# Walking the Interface of a DUF1659 Domain Binder

At the middle of this site a phenylalanine juts from a helix of the target, offering a broad, greasy, aromatic surface to whatever docks there. The target is a DUF1659 domain-containing protein from *Lentilactobacillus*, and the binder is a small protein of four helices. Every structure and every effect described below was computed by prediction, and none has been confirmed by experiment.

Target sequence: MSNRAWMKSNVTYTFVGEGHEKGVKHSFAHIAQNVSADQIVDFAGVLKELTGDRVIDATIATTDHVGVE

Starting binder sequence: SILKLSEEDKAELRELILAAFFEEDPDEDGEDPEEKLREFLVENLGEEKADSILEKILKFIREFVDPDATRKEAREFAAKIASVVEDQ

The two are predicted to dock like this:
Amino acid sequence: MSNRAWMKSNVTYTFVGEGHEKGVKHSFAHIAQNVSADQIVDFAGVLKELTGDRVIDATIATTDHVGVE
Amino acid sequence: SILKLSEEDKAELRELILAAFFEEDPDEDGEDPEEKLREFLVENLGEEKADSILEKILKFIREFVDPDATRKEAREFAAKIASVVEDQ
Repeated sequence: MSNRAWMKSNVTYTFVGEGHEKGVKHSFAHIAQNVSADQIVDFAGVLKELTGDRVIDATIATTDHVGVE
Repeated sequence: SILKLSEEDKAELRELILAAFFEEDPDEDGEDPEEKLREFLVENLGEEKADSILEKILKFIREFVDPDATRKEAREFAAKIASVVEDQ
């Protein structure tokens, strides 16, 4: 039996710019379950405007519960 | 388009995002938190970008954050935005 349910999501962005040319990562927890790639990209645009950095990568990590009974 | 914020400005940005997101009442200063955040963004990004960014920040926090997140968890998300700016 598979009793698999979403538990949490987080998105990690990689920023490149002055002082961190090799990249620095920032993770945002508490992301909604069904966040789309378009939303992730749109928010990257907000972060780009706030920081002046390029956002060169975004990853999403999702954790599910699995019922064992 | 930004930002070499001082430590005081970074702390101010964090508090303005939190206050605007949670629609906190004007306090002793009598100013609307959302308008304070807008003014901060205008000073740092220019008027056109500030309006767009303000709208997106508020919309995305409400739509992008887990709707079942506690107030503390939503506050952590908003504070992370300010921390990203700080890491300049």

That phenylalanine is the target's Phe43. Around it lie Asp42, Val46, Glu49 and Leu50 on helical ground, the strand residues Phe15, His26 and Phe28, and a loop carrying His30, Ile31 and Ala32. In the starting model, the binder covered Phe43 with Phe60 and Phe64 from its helix 3 and with Phe77 and Ile81 from its helix 4. The loop between those helices ran past the target's His30, while the binder's two ends lay near Leu50, Thr51 and His26.

## Helix 3 over the target's helix

The first design carried F60Y and F64L, both on the binder's helix 3. Phe60 had rested on the target's Asp42, Phe43 and Val46. Phe64 had touched Ile31, Val35, Gln39, Ile40 and Phe43, and its backbone was hydrogen-bonded to that of Ala32. With F60Y and F64L, the overall complex was predicted to be more tightly bound. Tyr60 kept its predecessor's neighbors and added a hydrogen bond to Asp42, while Leu64 kept the backbone bond but touched fewer residues. The new polar contact probably helped, though the two replacements were not tested apart. Both were carried forward.

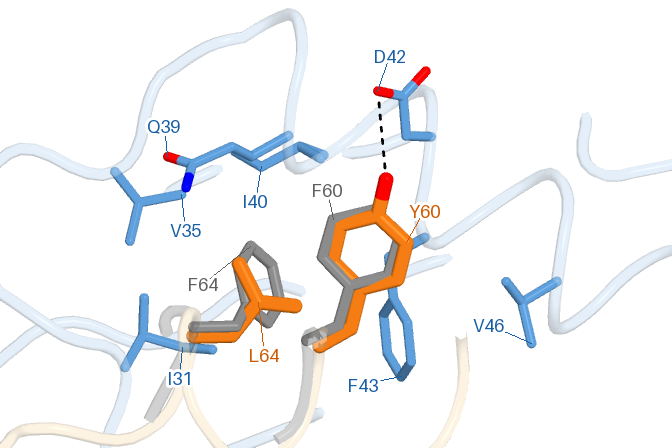
F60Y and F64L, with the old side chains in gray, the new ones in orange, and target residues including Asp42, Phe43 and Val46 in blue. Each close-up shows one of several predicted models, with close polar atoms joined by dashes; the text goes by what most predictions agree on, which may be fewer bonds.

The second design combined Y60F with Q88E, at the binder's C-terminal end. Tyr60 held its hydrogen bond to the target's Asp42, and Gln88 touched Thr51 and was hydrogen-bonded to Asp53. The binder with this pair was expected to bind the target less avidly than the running best, which stayed as it was. Phe60 kept the nonpolar contacts but lost the bond to Asp42, and Glu88 made no lasting contact. The likely cost was the loss of polar partners for two target aspartates, but the shares of the two replacements cannot be separated.

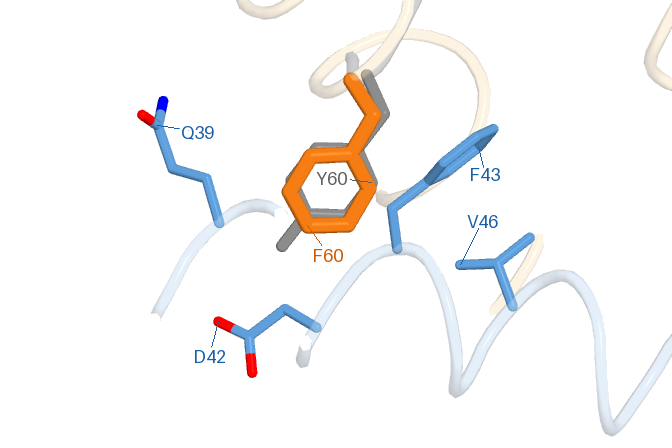
Y60F beside the target's Gln39, Asp42, Phe43 and Val46.

## The connecting loop and the binder's first residues

The third design brought D66L, in the loop between helices 3 and 4, and E76R, on helix 4. Asp66 had lain against the target's Trp6 while its backbone bonded to that of His30. Glu76 had a side-chain hydrogen bond to the same histidine. This binder, carrying D66L and E76R, was predicted to fall far short of the running best in binding the target, and neither replacement was kept. Leu66 preserved the backbone bond and even gained contact with His30 and Ile31, whereas Arg76 only grazed His30. The visible loss was therefore at position 76, where a positive charge replaced a negative one, but the pair was tested only together.

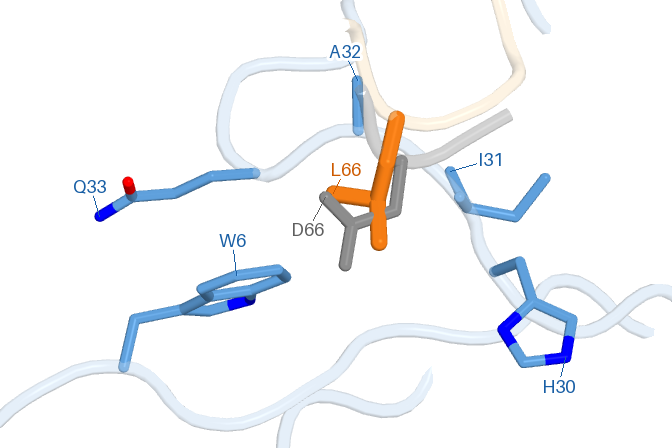
D66L near the target's Trp6, His30, Ile31 and Ala32.

Next came I2N, near the binder's N-terminus, and I57L, on helix 3. Ile2 had made only a glancing approach to the target's Gly52, and Ile57 had pressed on Leu50. With I2N and I57L, the overall complex was again modelled as more tightly bound, and both replacements joined the running best. Asn2 settled against Gly52 and Leu57 moved its contact to Val46. Yet Lys49 lost its salt bridge with Glu49, and Val85 lost its contact with Leu50, so the contacts do not clearly account for the gain.

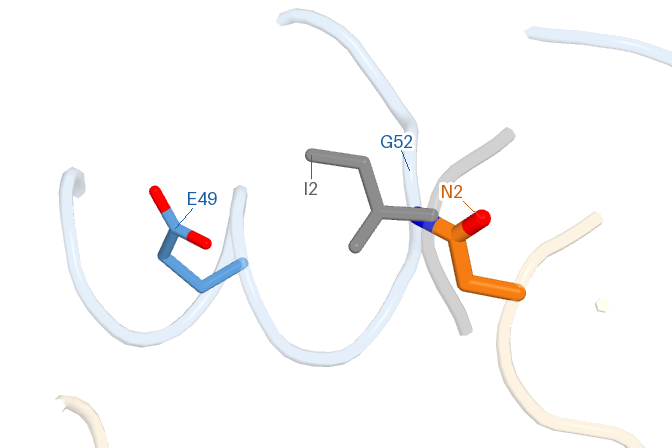
I2N beside the target's Glu49 and Gly52.

## Helix 4 across the strands

The next design joined P67Y, in the connecting loop, to F77L and S83D on helix 4. Pro67 had rested on the target's Ala32, Phe77 had covered Phe28, Ile31 and Phe43, and Ser83 had merely skirted His26. The binder with these three should bind the target far less avidly than the running best, according to the prediction, and they were dropped. The model could not place this binder reliably on the target, so no new contacts can be read. Exchanging the aromatic Phe77 for a smaller leucine may have contributed, but three changes arrived at once.

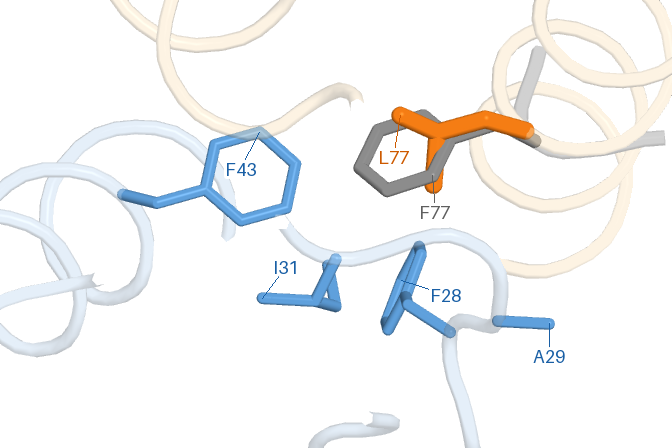
F77L with the target's Phe28, Ala29, Ile31 and Phe43.

Position 77 changed again in the following design, as F77R, together with K80R one helical turn along. Phe77 still covered the target's Phe28, Ile31 and Phe43, and Lys80 lay along His26, Ser27 and Phe28. This binder, carrying F77R and K80R, was predicted to perform far worse than the running best in binding the target, which therefore remained unchanged. The binder moved to a different pose, in which neither arginine held a lasting contact. A charged side chain is a poor match for the nonpolar surface under position 77, a plausible reason for the shift.

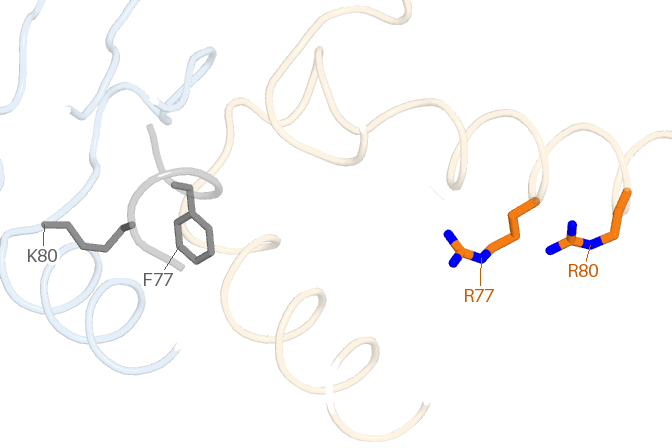
F77R and K80R, with the old binder laid onto the new pose and no target residue close enough to be drawn.

The next design held K49N and L64V on helix 3, and V65H at the start of the connecting loop. Lys49 had lain against the target's Glu49, Leu64 had touched Ile31, Val35, Gln39 and Phe43, and Val65 had only brushed His30 and Ala32. With these three replacements, the overall complex was predicted to be more loosely bound, and none was kept. Val64 retained all of Leu64's contacts, and His65 still only brushed the loop. Asn49, however, lost touch with Glu49, perhaps because it lacks lysine's charge and length. That loss is the clearest clue, not proof of the cause.

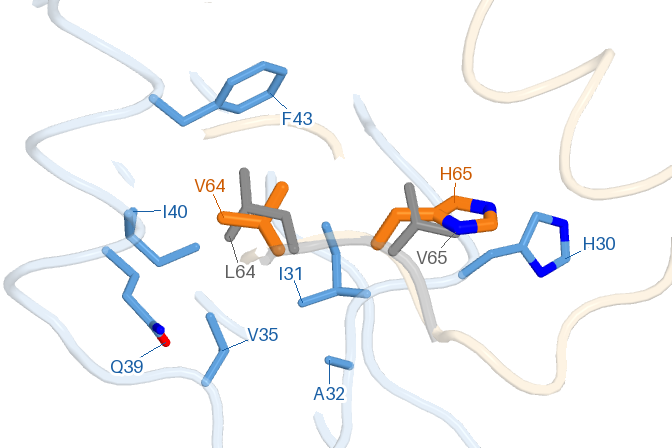
L64V and V65H near the target's His30, Ile31, Val35, Gln39 and Phe43.

The next design paired V84T, near the end of helix 4, with Q88N in the tail. Val84 had covered the target's Phe15, His26 and Phe28, while Gln88 lay on Thr51 and hydrogen-bonded to its backbone. The binder with V84T and Q88N was predicted to bind the target more avidly than the running best, and both replacements were carried forward. Thr84 kept Phe15 and His26 but let go of Phe28. Asn88 reached His20 and Thr51, with hydrogen bonds to His26 and Asp53. Elsewhere, Lys49 regained its salt bridge with Glu49, and Lys56 formed one with Asp42. The added polar contacts probably helped, though no single replacement can claim the gain.

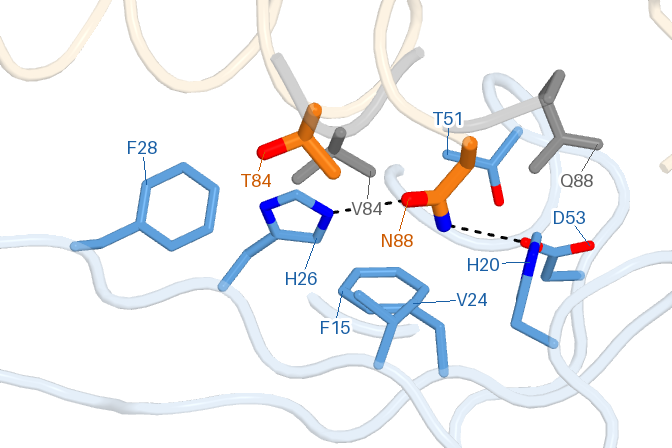
V84T and Q88N among target residues including Phe15, His20, His26, Thr51 and Asp53.

Then came D66E in the connecting loop and F77D on helix 4. Asp66 touched the target's Trp6 and kept its backbone bond to His30, while Phe77 covered Phe28, Ile31 and Phe43. This binder, carrying D66E and F77D, was predicted to underperform the running best in binding the target, and the running best stood. Glu66 kept its predecessor's contacts and added His30. Asp77 touched only His30, leaving the nonpolar patch behind, and Tyr60 lost its hydrogen bond to Asp42. A small acid's inability to replace phenylalanine's nonpolar surface is the likeliest explanation.

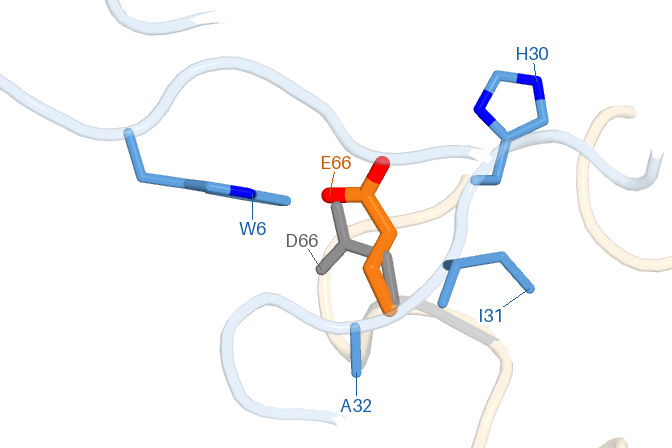
D66E beside the target's Trp6, His30, Ile31 and Ala32.

## The helix 3 edge and neighboring turns

The next design contained E63N on helix 3 and A69L in the connecting loop. Glu63 had a side-chain hydrogen bond to the target's Gln39, and Ala69 had no lasting contact. With E63N and A69L, the overall complex was predicted to be more tightly bound, and both entered the running best. Residue 63 now bonded to Gln39 through its backbone, and Leu69 rested on His30. That new contact may have helped, since leucine offers far more nonpolar surface than alanine. Even so, Lys49 again lost its contacts with Glu49, and the two replacements were not separated.

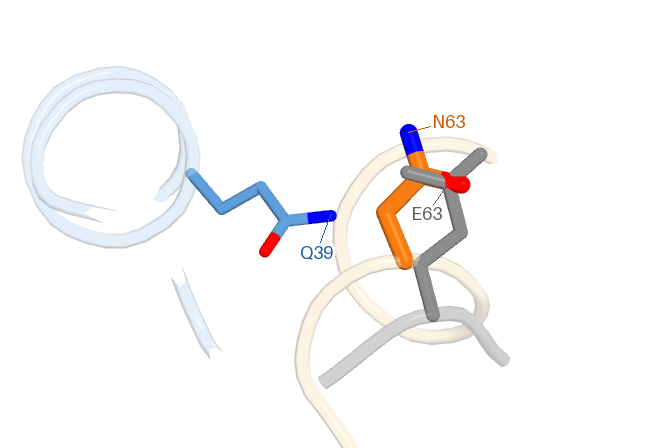
E63N beside the target's Gln39.

L45Y, on helix 2, and L57A, on helix 3, followed. Leu45 had barely reached the target's Leu50, and Leu57 had rested on Val46. The binder with L45Y and L57A was predicted to bind the target about as avidly as the running best, and neither replacement was adopted. Tyr45 lay on Leu50 and hydrogen-bonded to its backbone, while Ala57 scarcely reached Val46. A gain at one position may have offset a loss at the other.

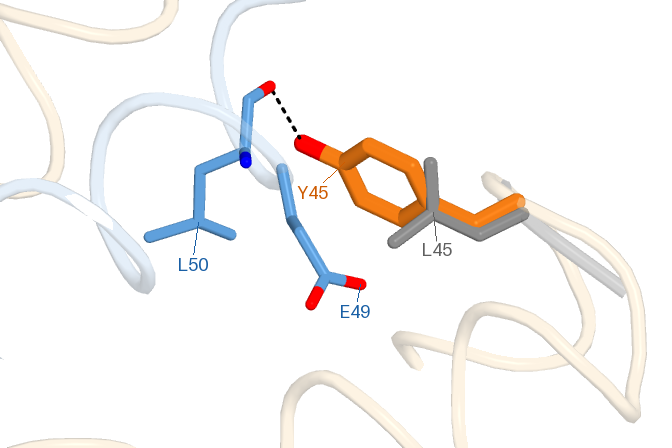
L45Y near the target's Glu49 and Leu50.

The next design carried L45V, I53K on helix 3, and K80R on helix 4. Leu45 had only grazed the target's Leu50, Ile53 had covered Glu49 and Leu50, and Lys80 had lain along His26, Ser27 and Phe28. This binder, with all three replacements, was predicted to fall far behind the running best in binding the target, so none was kept. Lys53 formed a salt bridge with Glu49 but left Leu50. Arg80 hydrogen-bonded to Ser27's backbone and still touched Phe28, but not His26, and Val45 had no lasting contact. Losing nonpolar cover over Leu50 may have outweighed the new charge pairing, though the trio cannot be untangled.

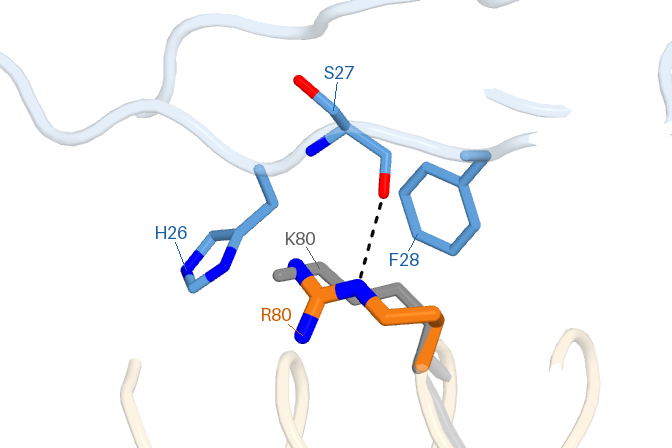
K80R beside the target's His26, Ser27 and Phe28.

F77Y and K80R on helix 4 were then joined by N88F in the tail. Phe77 covered the target's Phe28 and Phe43, Lys80 lay along His26, Ser27 and Phe28, and Asn88 touched Phe15, His20 and Thr51, with hydrogen bonds to His26 and Asp53. With this trio, the overall complex was predicted to be far more loosely bound, and the running best did not change. The model gave no dependable placement, so the new contacts cannot be judged. Phenylalanine cannot make the side-chain hydrogen bonds that Asn88 made, one possible contributor among three.

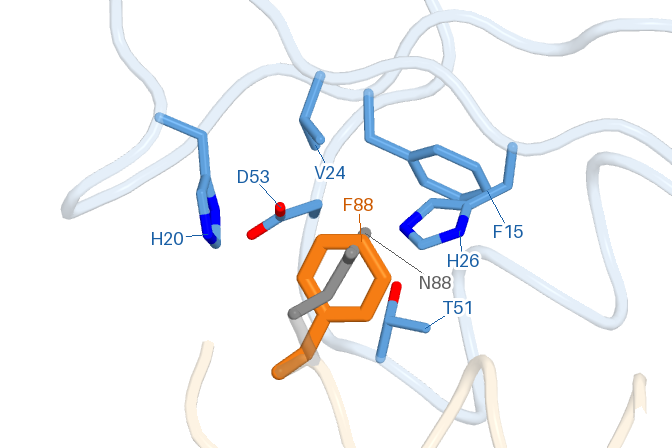
N88F among target residues including Phe15, His20, His26, Thr51 and Asp53.

## Glancing positions and the two ends

The next design brought R14V on helix 1, V65T in the connecting loop, and S83E on helix 4. Arg14 and Ser83 had no lasting contact with the target, and Val65 only skimmed His30, Ile31 and Ala32. The binder with these three was predicted to bind the target more avidly than the running best, and all three were carried forward. Val14 remained out of contact, Thr65 skimmed the same residues, and Glu83 just reached His26. Leu64 gained contact with Val35, but these modest changes do not explain the improvement.

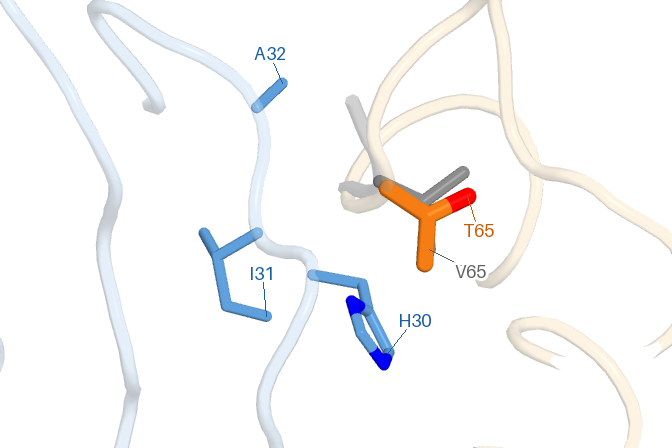
V65T near the target's His30, Ile31 and Ala32.

L3M, near the N-terminus, and D66N, in the connecting loop, came next. Leu3 had rested on the target's Leu50, and Asp66 had kept its backbone bond to His30. This binder, carrying L3M and D66N, was predicted to match the running best in binding the target, and the replacements were not adopted. Met3 still covered Leu50, as might be expected of another flexible, nonpolar side chain. Asn66 kept the backbone bond and also touched His30.

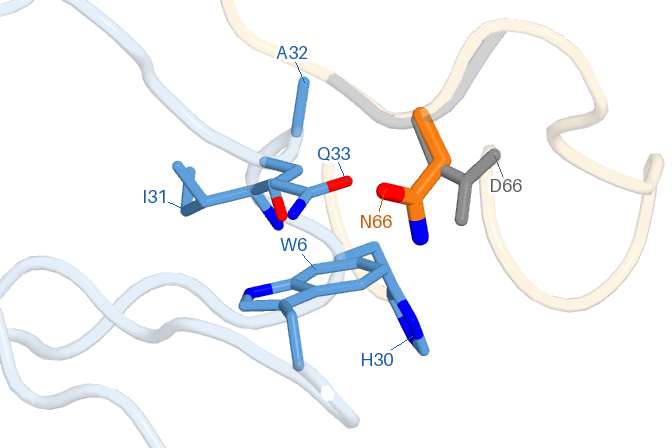
D66N near the target's Trp6, His30, Ile31 and Ala32.

The next design combined L3F with I81Y and E83R on helix 4. Leu3 had rested on the target's Leu50, Ile81 had covered Phe28 and Phe43, and Glu83 had grazed His26. With these replacements, the overall complex was predicted to be far more loosely bound, and none was kept. The binder shifted its pose: Phe3 lay against Glu49 instead, and neither Tyr81 nor Arg83 held a lasting contact. The bulkier, more polar tyrosine may have suited the Phe28 and Phe43 surface poorly, but the cause of the shift was not isolated.

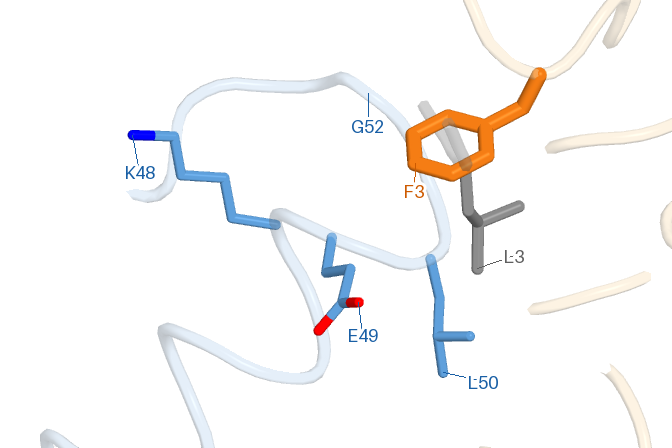
L3F, with the old binder laid onto the new pose, near the target's Lys48, Glu49, Leu50 and Gly52.

Finally, E73Y on helix 4 was paired with E86K in the tail. Glu73 had lain against the target's His30, and Glu86 had only neared Glu18 and His20. The binder with E73Y and E86K should, by prediction, bind the target far less avidly than the running best, which again stood. Neither new side chain held a lasting contact, and Leu64 lost Val35. Removing the acid beside His30 may have mattered, but the contacts alone do not explain so large a drop.

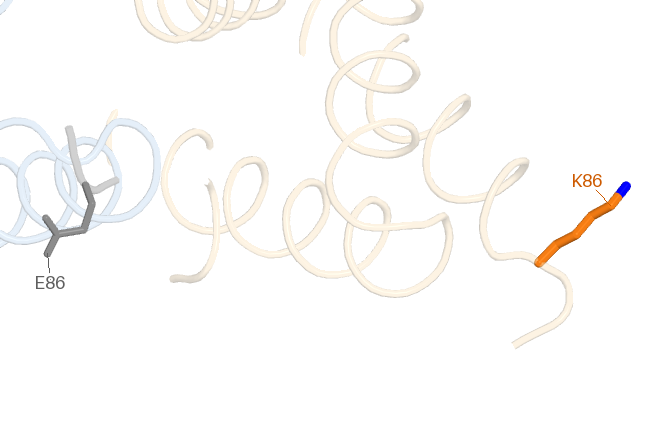
E86K, with the old binder laid onto the new pose and no target residue close enough to be drawn.

The overall best was thus the design that added R14V, V65T and S83E to the earlier gains. It was predicted to bind far better than the starting binder, and its modelled interface was confident.

Final binder sequence: SNLKLSEEDKAELVELILAAFFEEDPDEDGEDPEEKLREFLVENLGEEKADSILEKLLKYIRNLTDPDLTRKEAREFAAKIAETVEDN

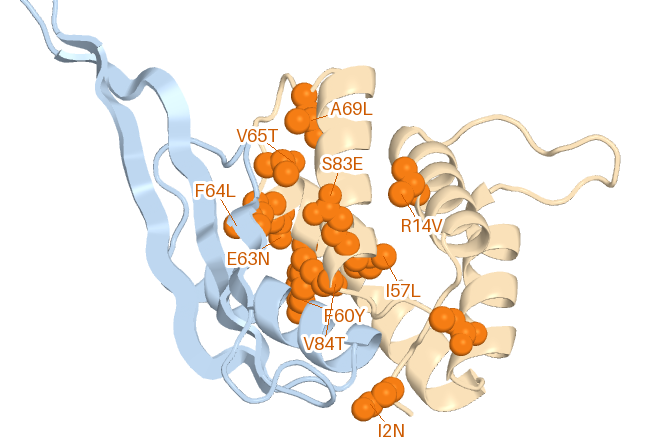
The whole final complex, with the target in pale blue, the binder in pale orange, and side chains that differ from the start shown as orange spheres.

## What this target wants from a binder

The predictions favor a nonpolar core around the target's Phe43. Position 77 looks best as phenylalanine: leucine, arginine, aspartate and tyrosine all accompanied losses, although always alongside other replacements. Ile81 covers Phe28 and Phe43, and leucine serves well at position 64. At position 60, tyrosine combines nonpolar contact with a hydrogen bond to Asp42.

Along the target's helix, the predictions favor nonpolar side chains at positions 3 and 53, near Leu50. Methionine was tolerated at position 3, while phenylalanine there and lysine at 53 appeared in much weaker designs. Position 57 is more forgiving, since alanine appeared in a design that held level. Lysines at 49 and 56 suit the acidic surface around Asp42 and Glu49, though their pairings came and went between models.

Near His30, the predictions favor keeping glutamates at 73 and 76 and a leucine at 69. Position 66 contributes mainly through its backbone, so its side chain matters less clearly. Lysine is the safer choice at 80, as arginine appeared only in far weaker designs, always with companions. In the tail, asparagine at 88 accompanied a gain, but its contacts are absent from the final model, so that lesson is tentative. Above all, the predictions advise against placing charge over the Phe28 and Phe43 surface, or changing several core contacts at once.